# Reading the interface between a minibinder and a Rickettsia transposase

The target is an IS110 family transposase from an unclassified Rickettsia, possibly just one domain of it.

Target sequence: MVTTYIGVDVSKKTLNIYLPATNKAFEVTNDQHGFTIMLSTINKYYPALSELVVVFEPTGGYEHNLREFLKINKLPFATVHPNKMRSYAKARGWLAKTDNIDSKLLHDYATCFIKKKGTIISI

Starting design, a 79-residue minibinder: HSEEGLSEEERRKRIRAYAANIEMLARLIRNLTKELREAIKKAKSKEDKKRARNLARMIITFSTMIRNSARMIRRLLAQ

Predicted structure:
């Protein structure tokens, strides 16, 4: 039944992670130390890590270390095309005029489109 | 609010998920342990020793998560 999509907003130095269970986000460094904290924090609310899918958009290479970490450790993930995220934000009335795509929007998009529609969004 | 209730099938599915967590976390620990061994061999500077300490802390974090997954399996088996 239930795959949980964890939206991650990737920046050069940090990741911002949205936790649907708390409706809050938290921030970690964009490196191996930060990835450890990310998993530990998520695991407090989502005991079955293999039933999660980490979702992010390409950010000019800043996502490379996260993607490799997830791949090597067999954690499920999906990438979303930036143009589709921007179109989705606009269609939903999300602050597309003034704000960047954030981790909650990534979660919302993935929940609506990846599982229910069978759509896999690639770079 | 999501629906609650555990069938025997759902309970078995959760046990398998927690066992998968343990396998995944053991892989993380194995990779970090290899890095830690290399860092200890090269630990001459303050920075080398700091790196080794950080690797040990990450290993401890993942070990705690393994224990938590094992505790959840025991709870599900007791039901």
């Amino acid at each position: 039944m239930v795959t949980t999509y964890i939206g991650v907003d990737v920046s050069k130095k940090t990741l911002n992670i949205y936790l649907p269970a708390t409706n809050k986000a938290f921030e970690v460094t964009n490196d191996q130390h930060g990835f450890t904290i990310m998993l530990s924090t998520i695991n407090k609310y989502y005991p079955a890590l293999s039933e999660l899918v980490v979702v992010f958009e390409p950010t000019g290479g800043y996502e490379h270390n996260l993607r490799e970490f997830l791949k090597i450790n067999k954690l499920p993930f999906a990438t979303v095309h930036p143009n589709k995220m921007r179109s989705y934000a606009k269609a939903r009335g999300w602050l597309a005029k003034t704000d960047n795509i954030d981790s909650k929007l990534l979660h919302d998009y993935a929940t609506c489109f990846i599982k229910k529609k069978g759509t896999i969004i690639s770079i | 609010h999501s629906e609650e209730g555990l069938s025997e099938e759902e309970r078995r599915k959760r046990i398998r998920a927690y066992a998968a967590n343990i396998e995944m976390l053991a892989r993380l620990i194995r990779n970090l342990t290899k890095e830690l061994r290399e860092a200890i061999k090269k630990a001459k500077s303050k920075e080398d020793k700091k790196r080794a300490r950080n690797l040990a802390r990450m290993i401890i974090t993942f070990s705690t998560m393994i224990r938590n997954s094992a505790r959840m399996i025991r709870r599900l088996l007791a039901q």

Every structure and outcome here comes from computer prediction, and none from an assay.

The binder rests on two helices. On the first, A17 and Y18 touch the target's A48 and P47, while N21 hydrogen-bonds to the backbone of the same loop. Binder M24 meets target L49, S50 and L75, binder R27 lies beside the like-charged target K74, and binder L28 touches target F69 and N73. On the second, M58, T61, F62 and M65 line a target helix from Q32 to N43.

Each mutant is built from and compared with the incumbent, the best design so far. Edits always name binder residues.

## 1. K13R+L28I+T33A

K13 grazes target M1 and E51, L28 touches target F69 and N73, and T33 has no lasting contact. Would these edits hurt predicted binding?

Result: No, they should help, and this mutant becomes the incumbent. R13 touches target M1 and forms a salt bridge with E51, while I28 keeps only N73 and A33 stays clear. Binder N21 adds a hydrogen bond to the target's S50 backbone. Arginine's reach may matter, but no edit is tested alone.

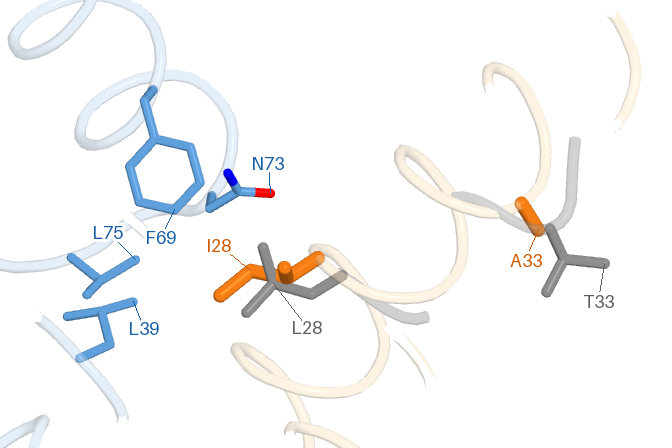
L28I and T33A with target L39, F69, N73 and L75, showing old side chains in gray, new ones in orange and target residues in blue. Only one of the repeated predictions is pictured each time, with dashes for its possible hydrogen bonds; only those that persist from model to model count as bonds in the text.

## 2. R27Q+I28T

R27 hydrogen-bonds to the target's N73 backbone and lies against N73 and K74. I28 also touches N73. How do the edits affect the computed favourability of binding?

Result: It drops sharply, and no reliable placement emerges. Shortening R27 and making position 28 polar may together cost more than relieving the repulsion from target K74 gains.

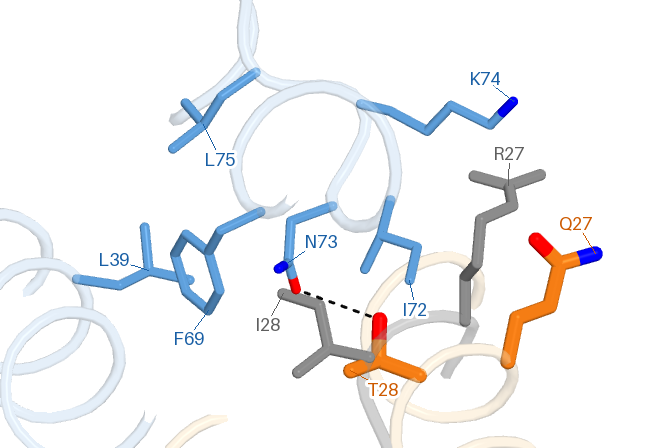
I28T and R27Q with target F69, N73, K74 and L75.

## 3. N21W+I28L+T61L

N21 bonds to the backbone of target P47, L49 and S50. I28 touches target N73, and T61 brushes target T36 and S40. What happens to predicted binding?

Result: It probably deteriorates badly, with the binder's position left uncertain. Bulky tryptophan cannot reproduce asparagine's hydrogen bonds, a plausible cause among three edits.

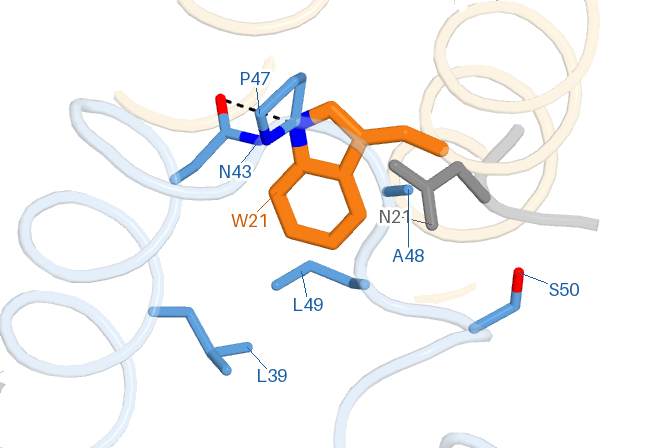
N21W with target P47, A48, L49 and S50.

## 4. N31Y

N31 hydrogen-bonds to target N73. Is this mutant expected to be less sticky?

Result: Yes, far less, and it has no dependable binding arrangement. This single edit shows that position 31 is sensitive. A large ring probably cannot sit where the short amide makes its bond.

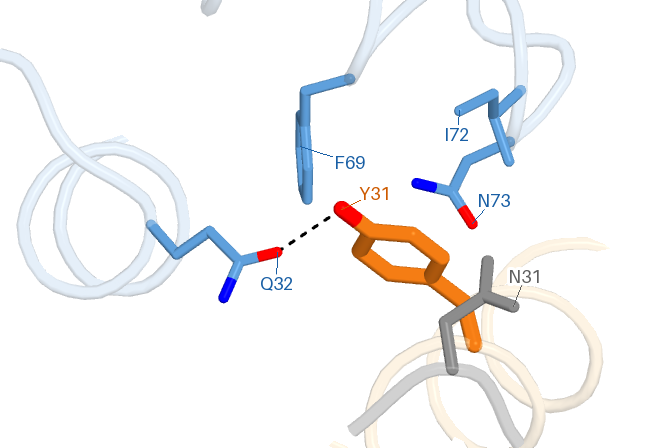
N31Y with target Q32, F69, I72 and N73.

## 5. I28V+N31D+M65I

I28 and N31 both contact target N73, while M65 spans target L39, S40 and N43. Would these edits hurt predicted binding?

Result: Yes, severely, and the model cannot place the binder with confidence. Aspartate lacks asparagine's hydrogen-bond donor, and valine and isoleucine reach less far than the residues they replace. Any of these could contribute.

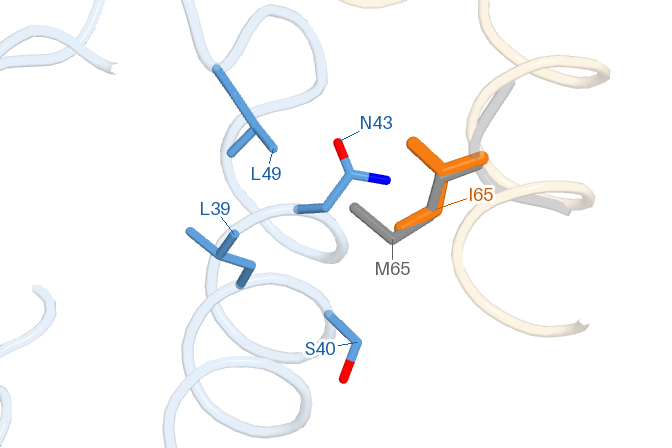
M65I, overlaid on the earlier design's pose, with target L39, S40, N43 and L49.

## 6. R13Y+R27T+M58L

R13 pairs with target E51, R27 lies along target N73 and K74, and M58 touches target H33 and T36. How does the computed favourability of binding respond?

Result: It falls steeply, and no trustworthy complex appears. Losing both arginines plausibly removes a salt bridge and a backbone bond at once, though M58L may share the blame.

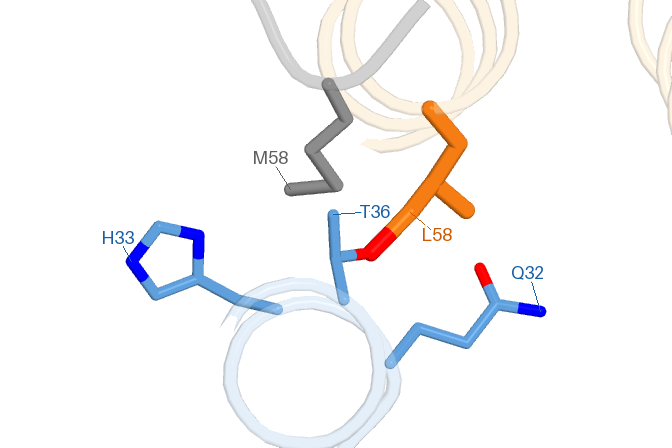
M58L with target Q32, H33 and T36.

## 7. E35K

E35 hydrogen-bonds to target Q32. What happens to predicted binding when its charge is reversed?

Result: It probably improves, and K35 is carried forward. Lysine also hydrogen-bonds to target Q32, so the contacts do not explain the gain. Removing a negative charge here may help.

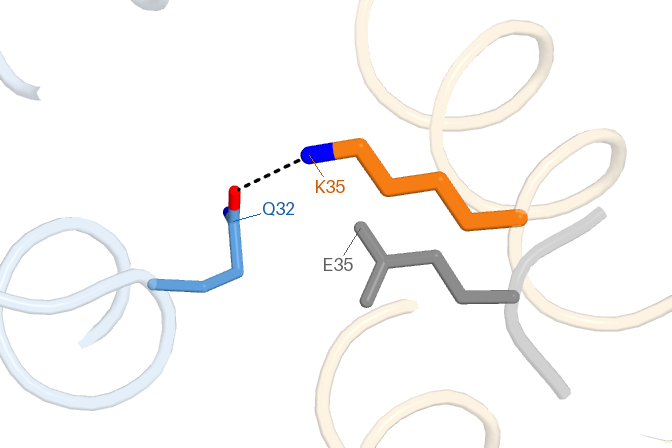
E35K with target Q32.

## 8. A20V+N21H+N31M

A20 skims target S50, and N21 bonds to the target's P47 and L49 backbone. N31 touches target I72 and bonds to N73. Is this mutant expected to be less sticky?

Result: Yes, much less, with no credible docking. Both asparagines give way to larger side chains, probably disrupting two sets of hydrogen bonds, and valine could add crowding.

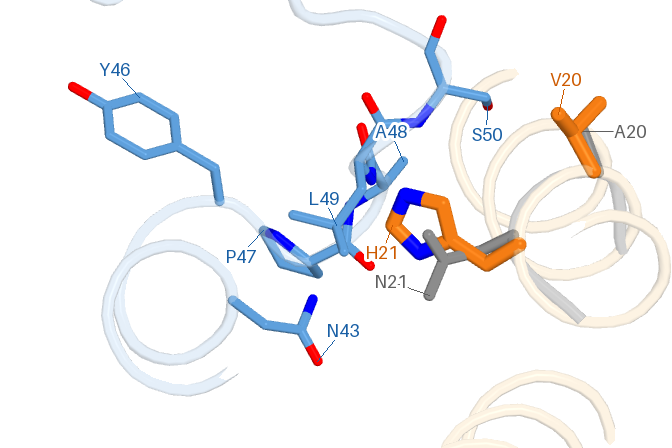
N21H and A20V, overlaid on the earlier design's pose, with target P47, A48, L49 and S50.

## 9. R13K+A20S+R27H

R13 forms a salt bridge with target E51, A20 grazes target S50, and R27 bonds to the target's N73 backbone. Would these edits hurt predicted binding?

Result: Yes, greatly, and the placement becomes unreliable. The starting design binds in the model with K13, so suspicion leans toward A20S or R27H. Histidine may be too short to stand in for arginine.

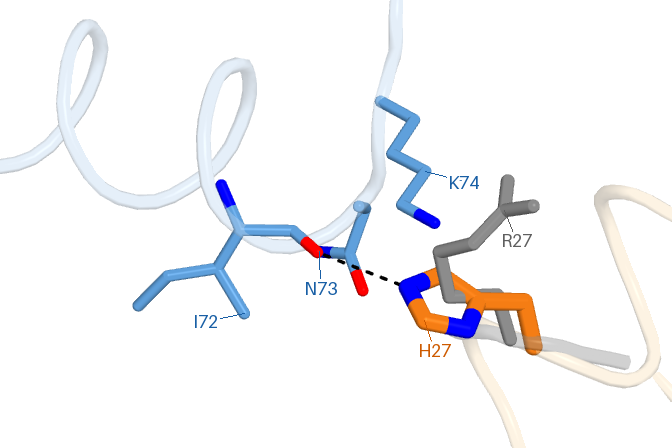
R27H with target I72, N73 and K74.

## 10. N21S+T61A

N21 bonds to the target's P47 and L49 backbone, and T61 rests on target T36. How is the computed favourability of binding affected?

Result: It goes down a long way. S21 hydrogen-bonds to target L49 and S50 but misses P47. A61 has no lasting contact, and binder R27 loses its bond to the target's N73 backbone. The new bonds apparently cannot offset these losses.

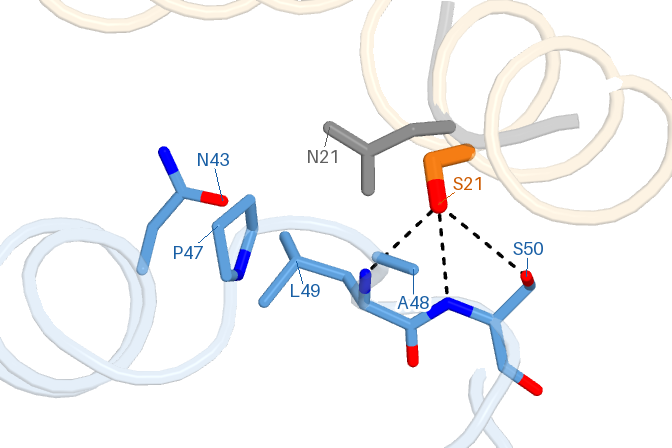
N21S with target P47, A48, L49 and S50.

## 11. A26S+A33S+T61I

Neither alanine has a lasting target contact, while T61 touches target T36. What happens to predicted binding?

Result: It probably improves, giving a new incumbent. Both serines stay clear of the target, and I61 still touches target T36. Binder A17 and I28 regain target A48 and F69, respectively, while binder N21 loses A48. Isoleucine keeps threonine's branching and adds nonpolar surface, which may help, though the serines could act indirectly.

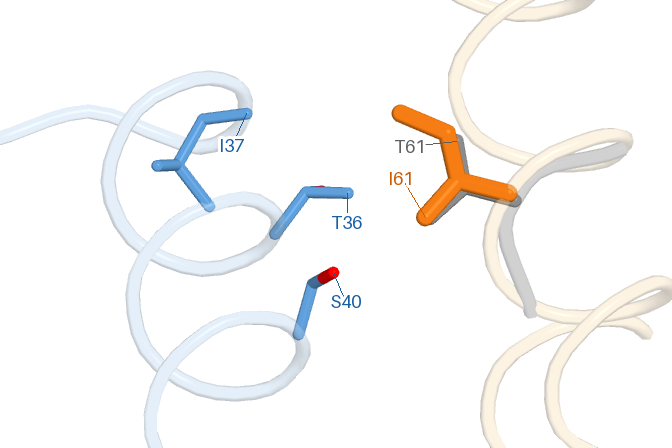
T61I with target T36, I37 and S40.

## 12. R27F+L32H+I61L

R27 contacts target N73 and K74, binder L32 touches target Q32, and I61 meets target T36. Is this mutant expected to be less sticky?

Result: Yes, far less, and its position is unresolved. Phenylalanine's ring cannot supply arginine's hydrogen bond, while the other edits alter packing along the target helix. Their effects cannot be separated.

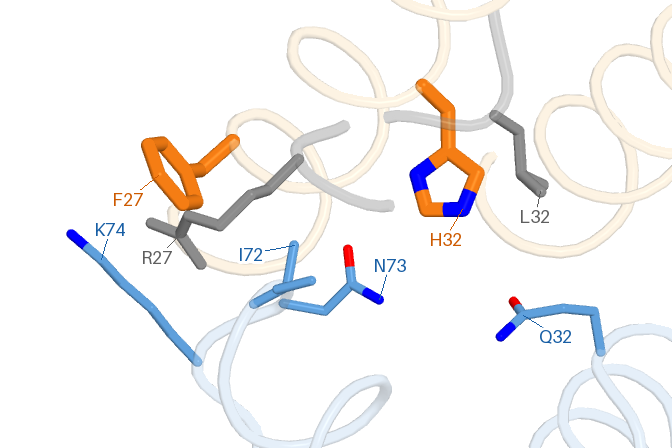
R27F and L32H with target Q32, I72, N73 and K74.

## 13. A17L+Y18W+I28V

A17 touches target A48, Y18 touches target P47, and I28 nestles among target F69, N73 and L75. Would these edits hurt predicted binding?

Result: Yes, heavily, and no convincing arrangement is found. Two larger side chains may crowd the target loop, while valine may underfill the space at position 28.

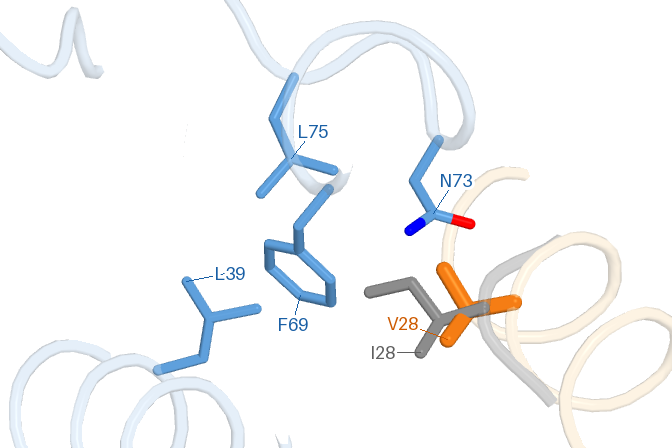
I28V, overlaid on the earlier design's pose, with target L39, F69, N73 and L75.

## 14. M24F+K35W+F62L

M24 meets target L49, S50 and L75. K35 brushes target Q32, and F62 covers target T36 and L39. How is the computed favourability of binding affected?

Result: It goes down. F24 adds target K74 and W35 leans on Q32, but L62 no longer reaches L39. Binder I28 and N31 also lose target L75 and I72, respectively. The added rings may not compensate for lost nonpolar packing.

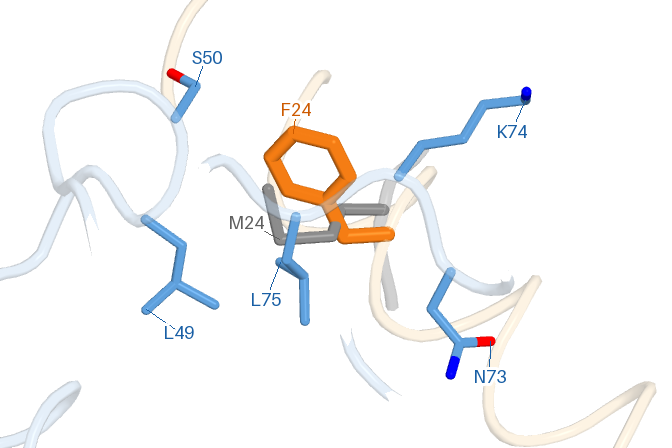
M24F with target L49, S50, K74 and L75.

## 15. A17E+N21D+L25N

A17 touches target A48, N21 bonds to the target's P47 and L49 backbone, and L25 skims target L49. What happens to predicted binding?

Result: It probably deteriorates severely, leaving the complex uncertain. Aspartate cannot donate hydrogen bonds to backbone carbonyls, and two new negative charges near the loop bearing target E51 may also be unwelcome.

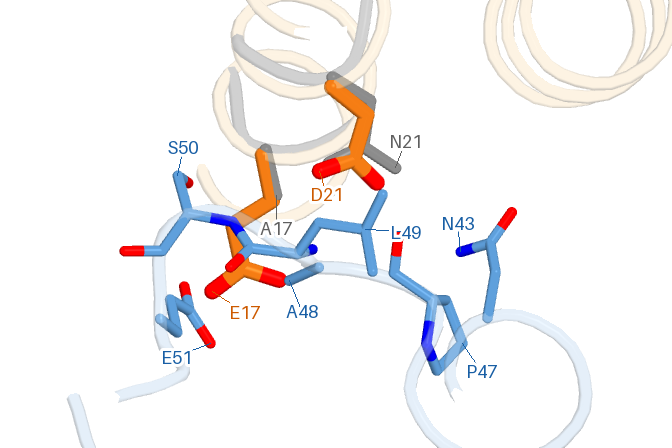
N21D and A17E, overlaid on the earlier design's pose, with target P47, A48, L49, S50 and E51.

## 16. M24I+K35Q

M24 sits against target L49, S50 and L75, and K35 only grazes target Q32. Is this mutant expected to be less sticky?

Result: No, it should be stickier, and both edits are kept. I24 retains methionine's partners, Q35 hydrogen-bonds to target Q32, and binder L25 settles onto target L49. Binder I28 and L32 lose target L75 and Q32, respectively. The gain could come from either the less flexible isoleucine or the restored bond.

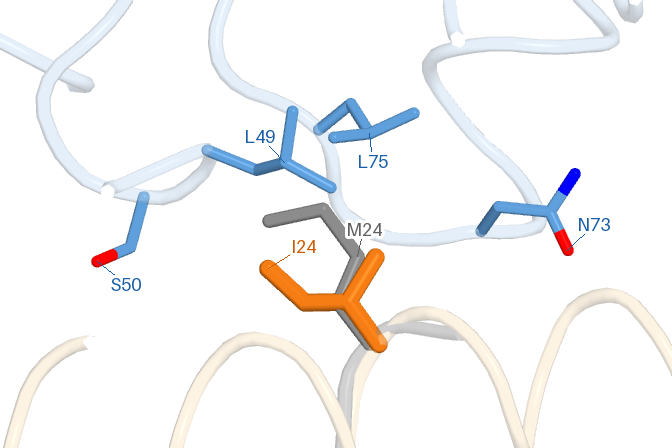
M24I with target L49, S50, N73 and L75.

## What this target wants

The best design overall is mutant 16: HSEEGLSEEERRRRIRAYAANIEILSRIIRNLSKQLREAIKKAKSKEDKKRARNLARMIIIFSTMIRNSARMIRRLLAQ

It differs from the start by K13R+M24I+A26S+L28I+T33S+E35Q+T61I. Its predicted binding is far better, and its interface is modelled with confidence.

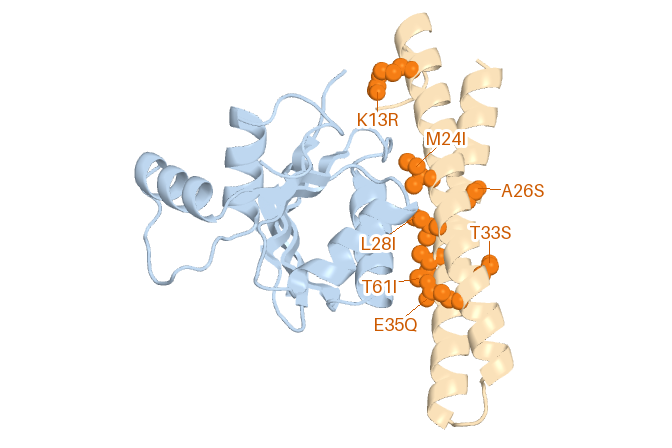
The final complex, with the target in pale blue, the binder in pale orange and side chains that differ from the start as orange spheres.

The predictions favor three polar anchors on the binder: N21 against the target's P47 and L49 backbone, R27 along target N73 and K74, and N31 bonded to target N73. Every mutant replacing one fares far worse, although only N31Y is tested alone. They also favor R13 opposite target E51, and lysine or glutamine over glutamate at position 35, facing target Q32.

Around these anchors, the favored packing is largely nonpolar. Binder I24 and L25 meet target L49, binder I28 meets target F69, and binder M58, I61, F62 and M65 cover the target helix. Small A17 and aromatic Y18 rest against the target loop. Most of this evidence comes from combined edits.

The predictions argue against bulky or acidic replacements at binder positions 17 and 21, a large ring at 31, and smaller side chains at 28, 61 or 62.